# Side-chain swaps in an antibody Fv against an Aeromonas caviae tetratricopeptide repeat protein

The target is a tetratricopeptide repeat protein from Aeromonas caviae: GQDEHKAVTWYRAAAEQGFAAAQFHLGVMYTKGQGVAKDYSQAVAWSRLAAEQGHVQAQYFLGWMYTNGL

The starting Fv, with its heavy chain (HC) and light chain (LC) each numbered sequentially: VH: EVQLVQSGAEVKKPGASVKVSCKASGYTFTHLYMHWVRQAPGQGLEWIGGILPRDGRTIYRRKFQGRVTMTADTSTSTVYMELSSLRSEDTAVYYCARNHHFKLDYWGQGTLVTVSS VL: DVQVTQSPSSLSASVGDRVTITCRSSQSLDDDGIITFISWYLHKPGKAPQLLIYEASDRASGVPDRFSGSGSGTDFTLTISSLQPEDFATYYCMQMNMSSITFGQGTKVEIK

All structures and binding effects described here are predicted by computation, and none has been measured.

## LC I35W

What happens when tryptophan replaces isoleucine in CDR-L1?

LC I35W is predicted to destabilize the complex relative to the starting design, which remains the current lead. The isoleucine rests on a hydrophobic patch formed by target F24, V28, F61 and W64. The mutant cannot be placed reliably, so crowding by the larger ring is only an inference.

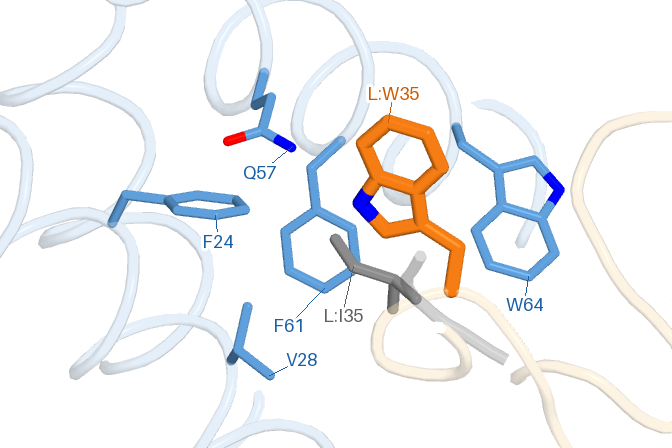
LC I35W near target F24, V28, F61 and W64, with the old side chain gray, the new one orange and target residues blue. Each close-up shows one of several predicted models, with close polar atoms joined by dashes; the text goes by what most predictions agree on, which may be fewer bonds.

## HC H31S + HC L32H

How does CDR-H1 respond to serine and histidine at adjacent positions?

Computed binding goes down. HC H31 only grazes target Y66 and T67, while HC L32 lies against target N68. Losing the leucine's packing could matter, but the mutant's position is uncertain and the swaps cannot be separated.

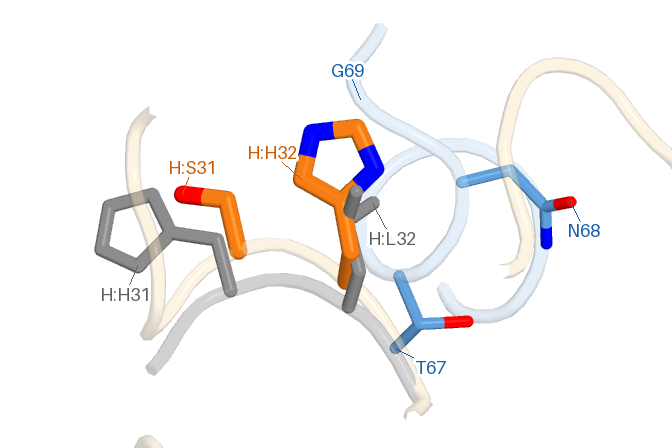
HC H31S + HC L32H beside target T67, N68 and G69.

## HC F102L + LC F37Y

What if one phenylalanine becomes leucine and another becomes tyrosine?

The pair is expected to reduce affinity. HC F102, in CDR-H3, nestles among target T31, W64, M65, N68 and L70, and LC F37, in CDR-L1, meets target T31, K32 and W64. Leucine offers less surface, and tyrosine adds a hydroxyl that needs room and a partner. Either could be costly, though no dependable structure emerges.

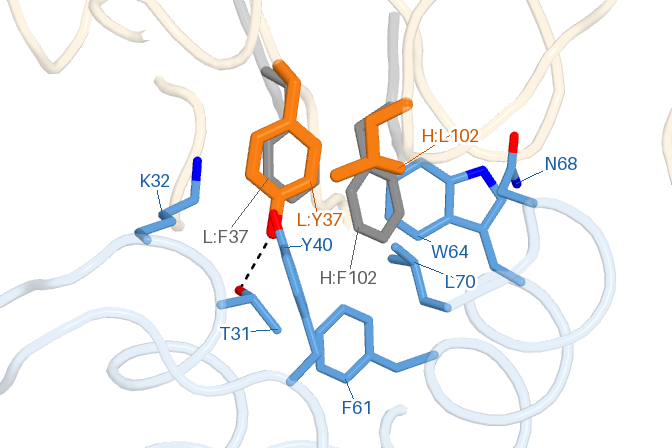
HC F102L + LC F37Y with target T31, K32, W64, N68 and L70.

## HC H101R + LC T36V

Do arginine in CDR-H3 and valine in CDR-L1 make a difference?

Computed binding is about level, and the current lead stays. Like the histidine, HC R101 touches target Y40 and L70 and forms backbone hydrogen bonds with target N68, but it leaves target G69. Target K32 loses its backbone hydrogen bond with LC T36 and its salt bridge with LC D30. The contacts do not explain why these losses cost so little.

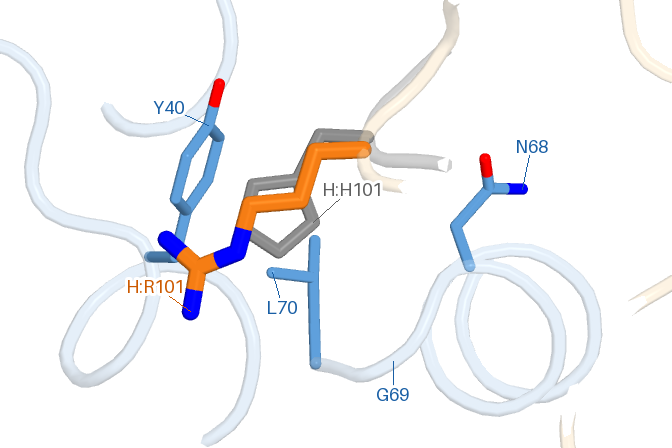
HC H101R beside target Y40, N68, G69 and L70.

## HC H31L

What does a leucine do at the edge of the CDR-H1 contact?

HC H31L lowers computed binding. The original histidine scarcely reaches target Y66 and T67, and the mutant has no trustworthy placement. A hydrophobic side chain may be poorly suited to this rim, but such faint contacts leave the cause open.

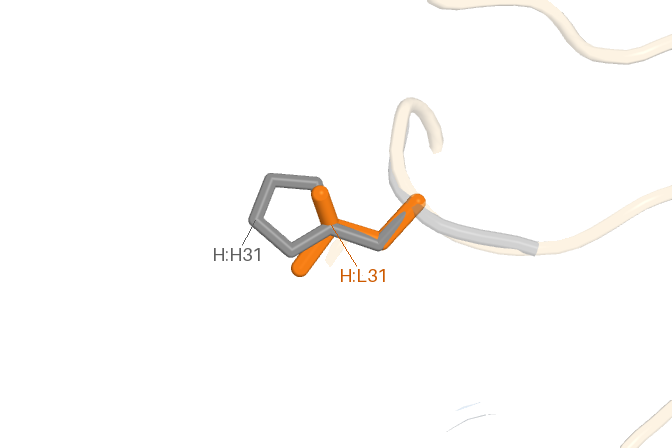
HC H31L, with no target residue near enough to be drawn.

## HC Y33T + LC D30F

What follows when CDR-H1 gives up an aromatic ring and CDR-L1 takes one on?

Predicted affinity is essentially unchanged, so neither swap is kept. Packing of HC Y33 against target T67 gives way to a hydrogen bond between their backbones, and HC N99 gains a hydrogen bond to target N68. LC F30 trades the salt bridge with target K32 for hydrophobic contact with target V28. Gains and losses may roughly cancel.

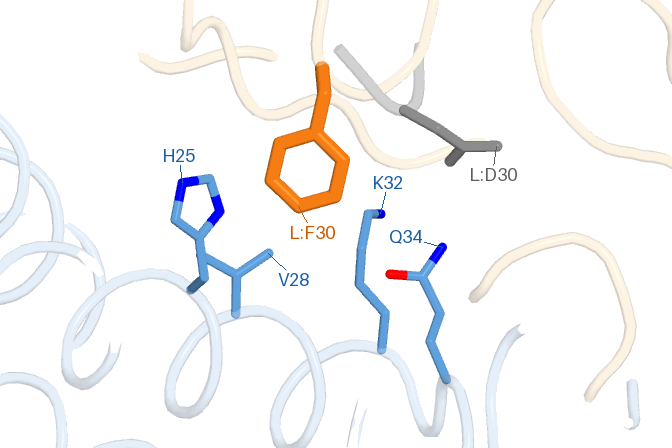
LC D30F near target H25, V28, K32 and Q34.

## HC N99Q + LC F37L

How does a longer amide in CDR-H3 fare alongside leucine in CDR-L1?

This mutant is predicted to destabilize the complex. HC N99 only brushes target T67 and N68, whereas LC F37 lies against target T31, K32 and W64. Removing that ring is a plausible cost, but the new contacts are uncertain and the glutamine may contribute.

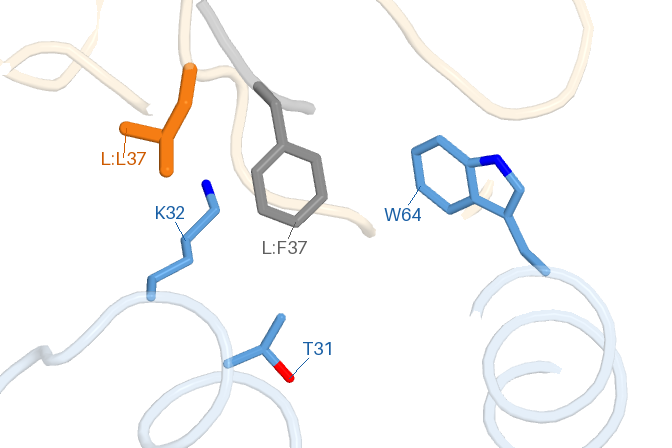
LC F37L, laid onto the earlier design's pose, with target T31, K32 and W64.

## HC N99D + HC H101R

What is the effect of placing opposite charges in CDR-H3?

Affinity is expected to fall. In the current lead, HC N99 skirts target T67 and N68, and HC H101 meets target Y40, N68, G69 and L70; the mutant settles into no clear arrangement. Since HC H101R appears in an earlier neutral pair, suspicion leans toward the aspartate, whose charge may lack a partner within reach.

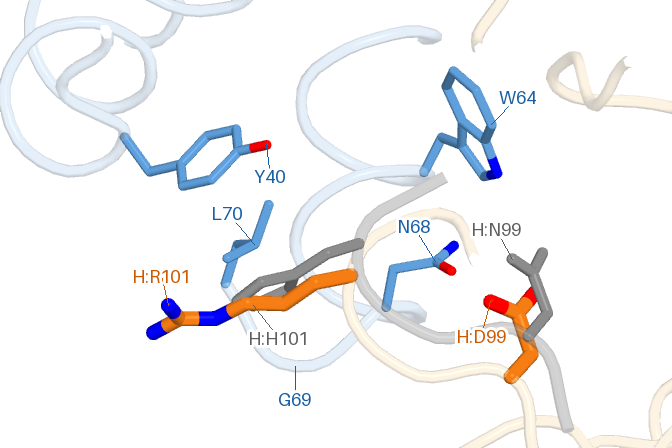
HC N99D + HC H101R among target Y40, W64, N68, G69 and L70.

## LC G33T + LC F37W

What comes of adding bulk at two CDR-L1 positions?

Computed binding drops. LC G33 lies just within reach of target Q57, and LC F37 already covers target T31, K32 and W64. Threonine could restrict a backbone that glycine leaves flexible, or tryptophan could overfill the ring's space. Without a reliable structure, both remain guesses.

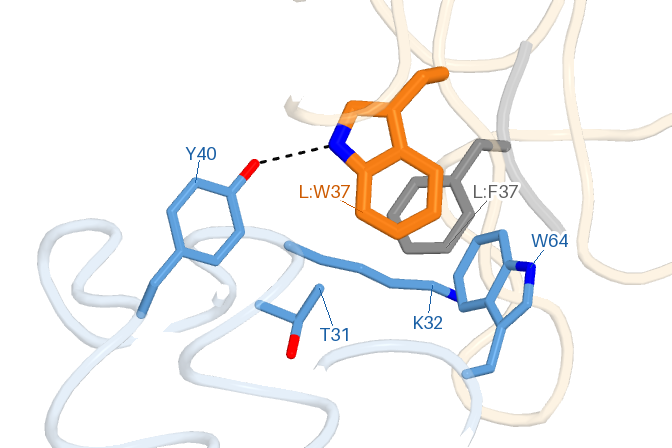
LC F37W beside target T31, K32, Y40 and W64.

## LC E55D

Does the length of an acidic side chain in CDR-L2 matter?

LC E55D is predicted to stabilize the complex, and this mutant becomes the current lead. Aspartate preserves the packing and salt bridge with target K38 but gives up glutamate's hydrogen bond to target Y40. Meanwhile, HC F102 gains contact with target F61. The shorter acid may hold the lysine while letting the neighboring hydrophobic surfaces settle together.

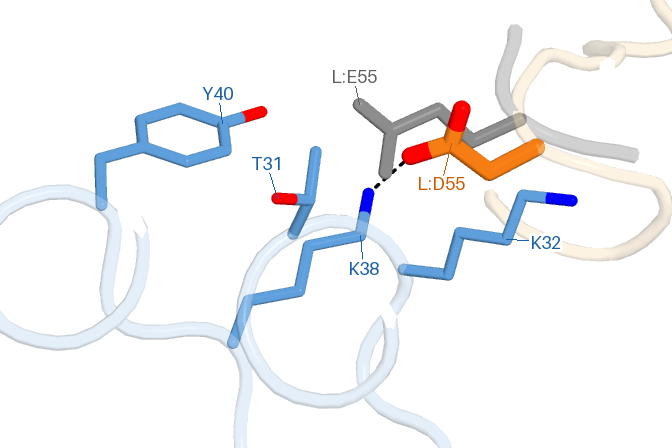
LC E55D with target T31, K32, K38 and Y40.

## HC L32H + HC H101I

How do histidine in CDR-H1 and isoleucine in CDR-H3 work together?

They are expected to reduce affinity. HC residue 32 shifts from target N68 to G69. HC I101 retains target Y40 and L70, but loses target G69 and part of the backbone hydrogen bonding with target N68. Elsewhere, HC H31 forms a backbone hydrogen bond with target G69 and HC L52 reaches target T67, while HC F102 leaves target F61. The new rim contacts apparently do not repay the central losses.

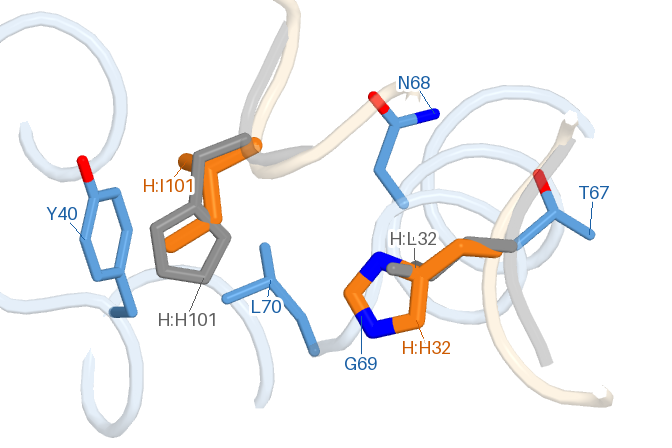
HC L32H + HC H101I near target Y40, T67, N68, G69 and L70.

## HC H101L + LC D55W

What if CDR-H3 takes a leucine and CDR-L2 a tryptophan?

Computed binding goes down sharply, with no credible bound arrangement. Tryptophan cannot reproduce the salt bridge from LC D55 to target K38, and it needs much more room. That seems a likely cause, although leucine may also disturb the fit of HC residue 101 against target Y40, N68 and L70.

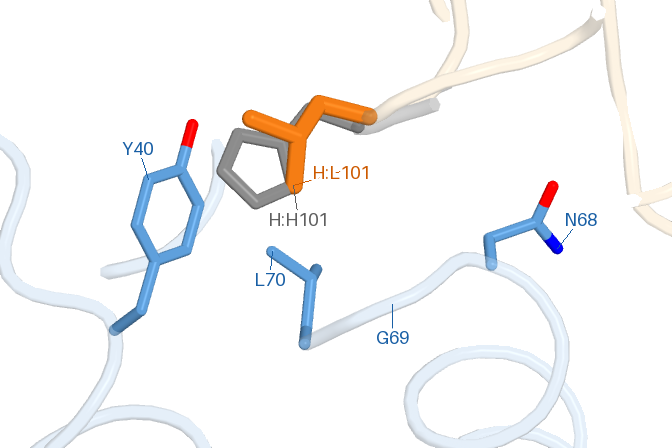
HC H101L beside target Y40, N68, G69 and L70.

## HC R54T + LC D58L

What results from removing a charge in both CDR-H2 and CDR-L2?

The complex is predicted to be less stable. HC R54 has only a glancing contact with target T67, which threonine does not sustain. LC L58 loses aspartate's salt bridge and hardly reaches target K38. HC L52 picks up target T67, while HC F102 loses target F61. The missing charge pair is the likeliest explanation, though it is not tested alone.

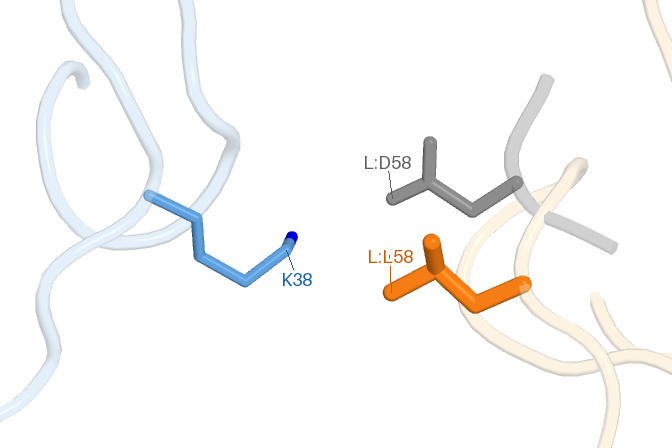
LC D58L next to target K38.

## HC H101V + LC I35V

How does valine perform in both CDR-H3 and CDR-L1?

The pair is expected to enhance affinity, and both swaps join LC E55D in the current lead. HC V101 drops target G69 but keeps target Y40 and L70 and the backbone hydrogen bonds with target N68. LC V35 touches target F24, V28, F61 and W64, just as isoleucine does. Compact side chains may fit more easily, but the contacts neither explain the gain nor assign it to one swap.

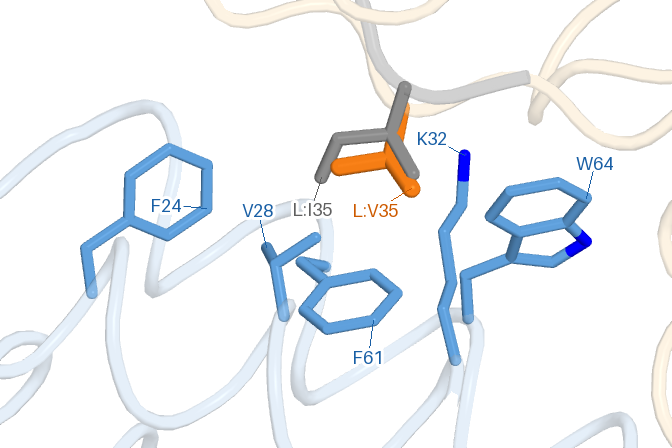
LC I35V among target F24, V28, K32, F61 and W64.

## LC N97I

What does exchanging asparagine for isoleucine do in CDR-L3?

LC N97I is predicted to destabilize the complex severely. The asparagine makes only marginal contact with target W64, too little to explain so large an effect, and the mutant's placement is unresolved. Its amide may help shape the loop, whose flanking LC M96 and LC M98 both lean on target W64.

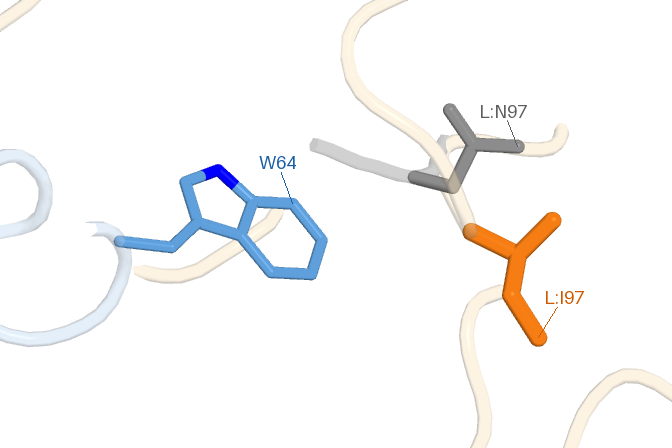
LC N97I, laid onto the earlier design's pose, near target W64.

## HC F102T

How does threonine compare with phenylalanine in CDR-H3?

HC F102T brings a large fall in computed binding. The phenylalanine spans target T31, W64, M65, N68 and L70, a surface that a small polar side chain is unlikely to cover. Although the mutant yields no reliable structure, this lone swap ties the loss to HC position 102.

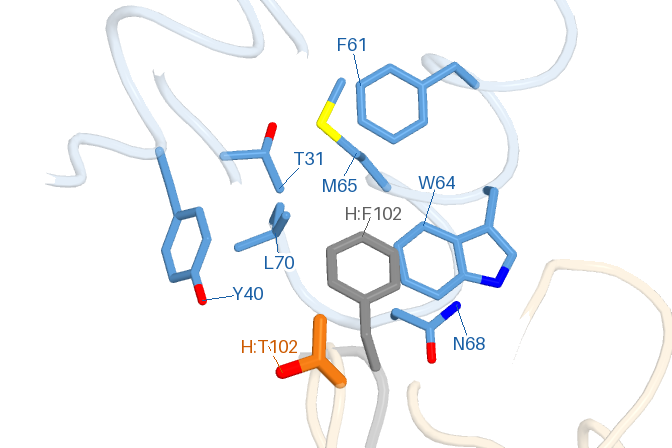
HC F102T with target T31, W64, M65, N68 and L70.

## HC N99E + HC F102W

What happens when CDR-H3 carries glutamate and tryptophan?

Computed binding goes up, and both swaps enter the current lead. HC N99 by now hydrogen-bonds to target N68; glutamate keeps that bond, packs against the same residue and adds a hydrogen bond to target W64. HC W102 retains phenylalanine's contacts and also reaches target F61. Elsewhere, HC V101 loses target L70 and LC V35 loses target V28. Glutamate's combination of reach and charge may help, as may the broader ring, but their shares are unknown.

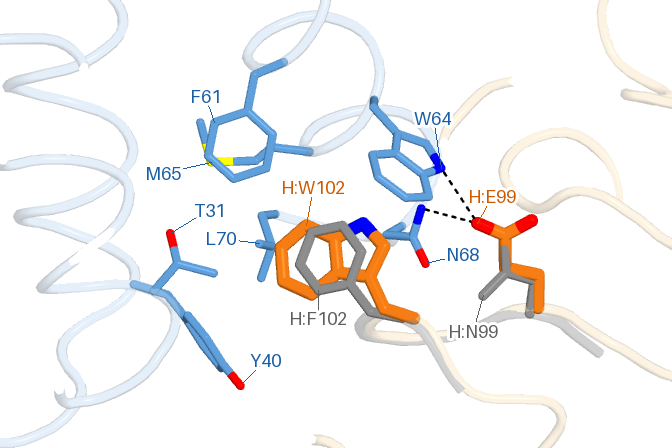
HC N99E + HC F102W among target T31, F61, W64, M65, N68 and L70.

## HC W102L + LC M98A

What do smaller side chains in CDR-H3 and CDR-L3 bring?

They are expected to reduce affinity greatly, and the current lead stands. HC L102 holds target W64, N68 and L70 but loses target T31, F61 and M65. LC A98 keeps target W64 without reaching target Y60. HC V101 regains target L70 and LC V35 regains target V28, apparently too little to offset the lost packing.

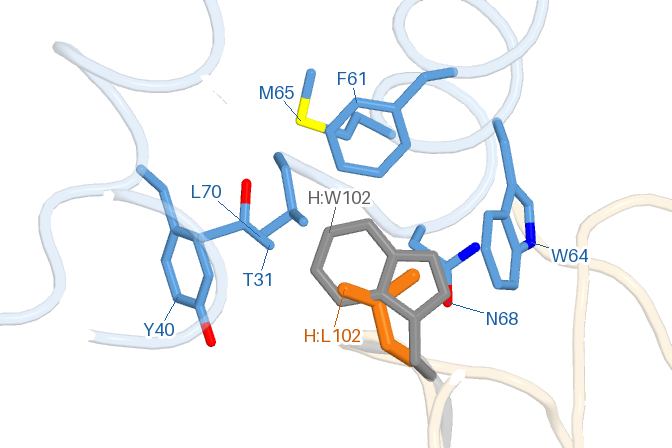
HC W102L with target T31, F61, W64, M65, N68 and L70.

## HC N99E + HC H101V + HC F102W + LC I35V + LC E55D

Which design ranks highest overall?

The mutant carrying these five swaps does, with predicted binding far better than that of the starting design.

Its sequence is: VH: EVQLVQSGAEVKKPGASVKVSCKASGYTFTHLYMHWVRQAPGQGLEWIGGILPRDGRTIYRRKFQGRVTMTADTSTSTVYMELSSLRSEDTAVYYCAREHVWKLDYWGQGTLVTVSS VL: DVQVTQSPSSLSASVGDRVTITCRSSQSLDDDGIVTFISWYLHKPGKAPQLLIYDASDRASGVPDRFSGSGSGTDFTLTISSLQPEDFATYYCMQMNMSSITFGQGTKVEIK

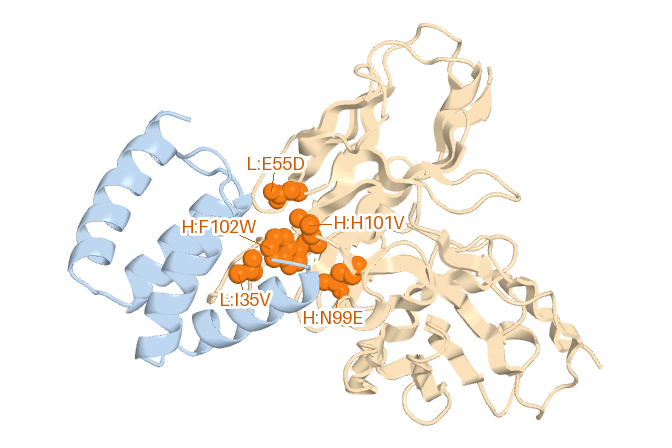
The whole final complex, with the target pale blue, the binder pale orange and side chains that differ from the start as orange spheres.

What does this target want from a binder?

The predictions favor broad hydrophobic coverage around target F61 and W64. A large aromatic at HC 102 is central, with tryptophan in the top design, supported by LC F37, LC M96 and LC M98. Compact valines are favored together at LC 35, against target F24 and F61, and HC 101, against target Y40. HC L32 packs against target N68, and HC Y33 and HC L52 against target T67.

Around this core, the favored design has HC E99 hydrogen-bonding to target W64 and N68, with backbone hydrogen bonds from HC 101 and 102 to target N68. Aspartates at LC 55 and 58 pair with target K38. LC D30 and LC T36 engage target K32, although those contacts appear more negotiable.

The predictions argue most directly against threonine at HC 102, isoleucine at LC 97, tryptophan at LC 35 and leucine at HC 31. Paired swaps suggest, less firmly, avoiding changes to LC F37 and HC L32, shortening LC M98, or removing the acids beside target K38. Even a residue with little target contact, such as LC N97, can matter greatly to computed binding.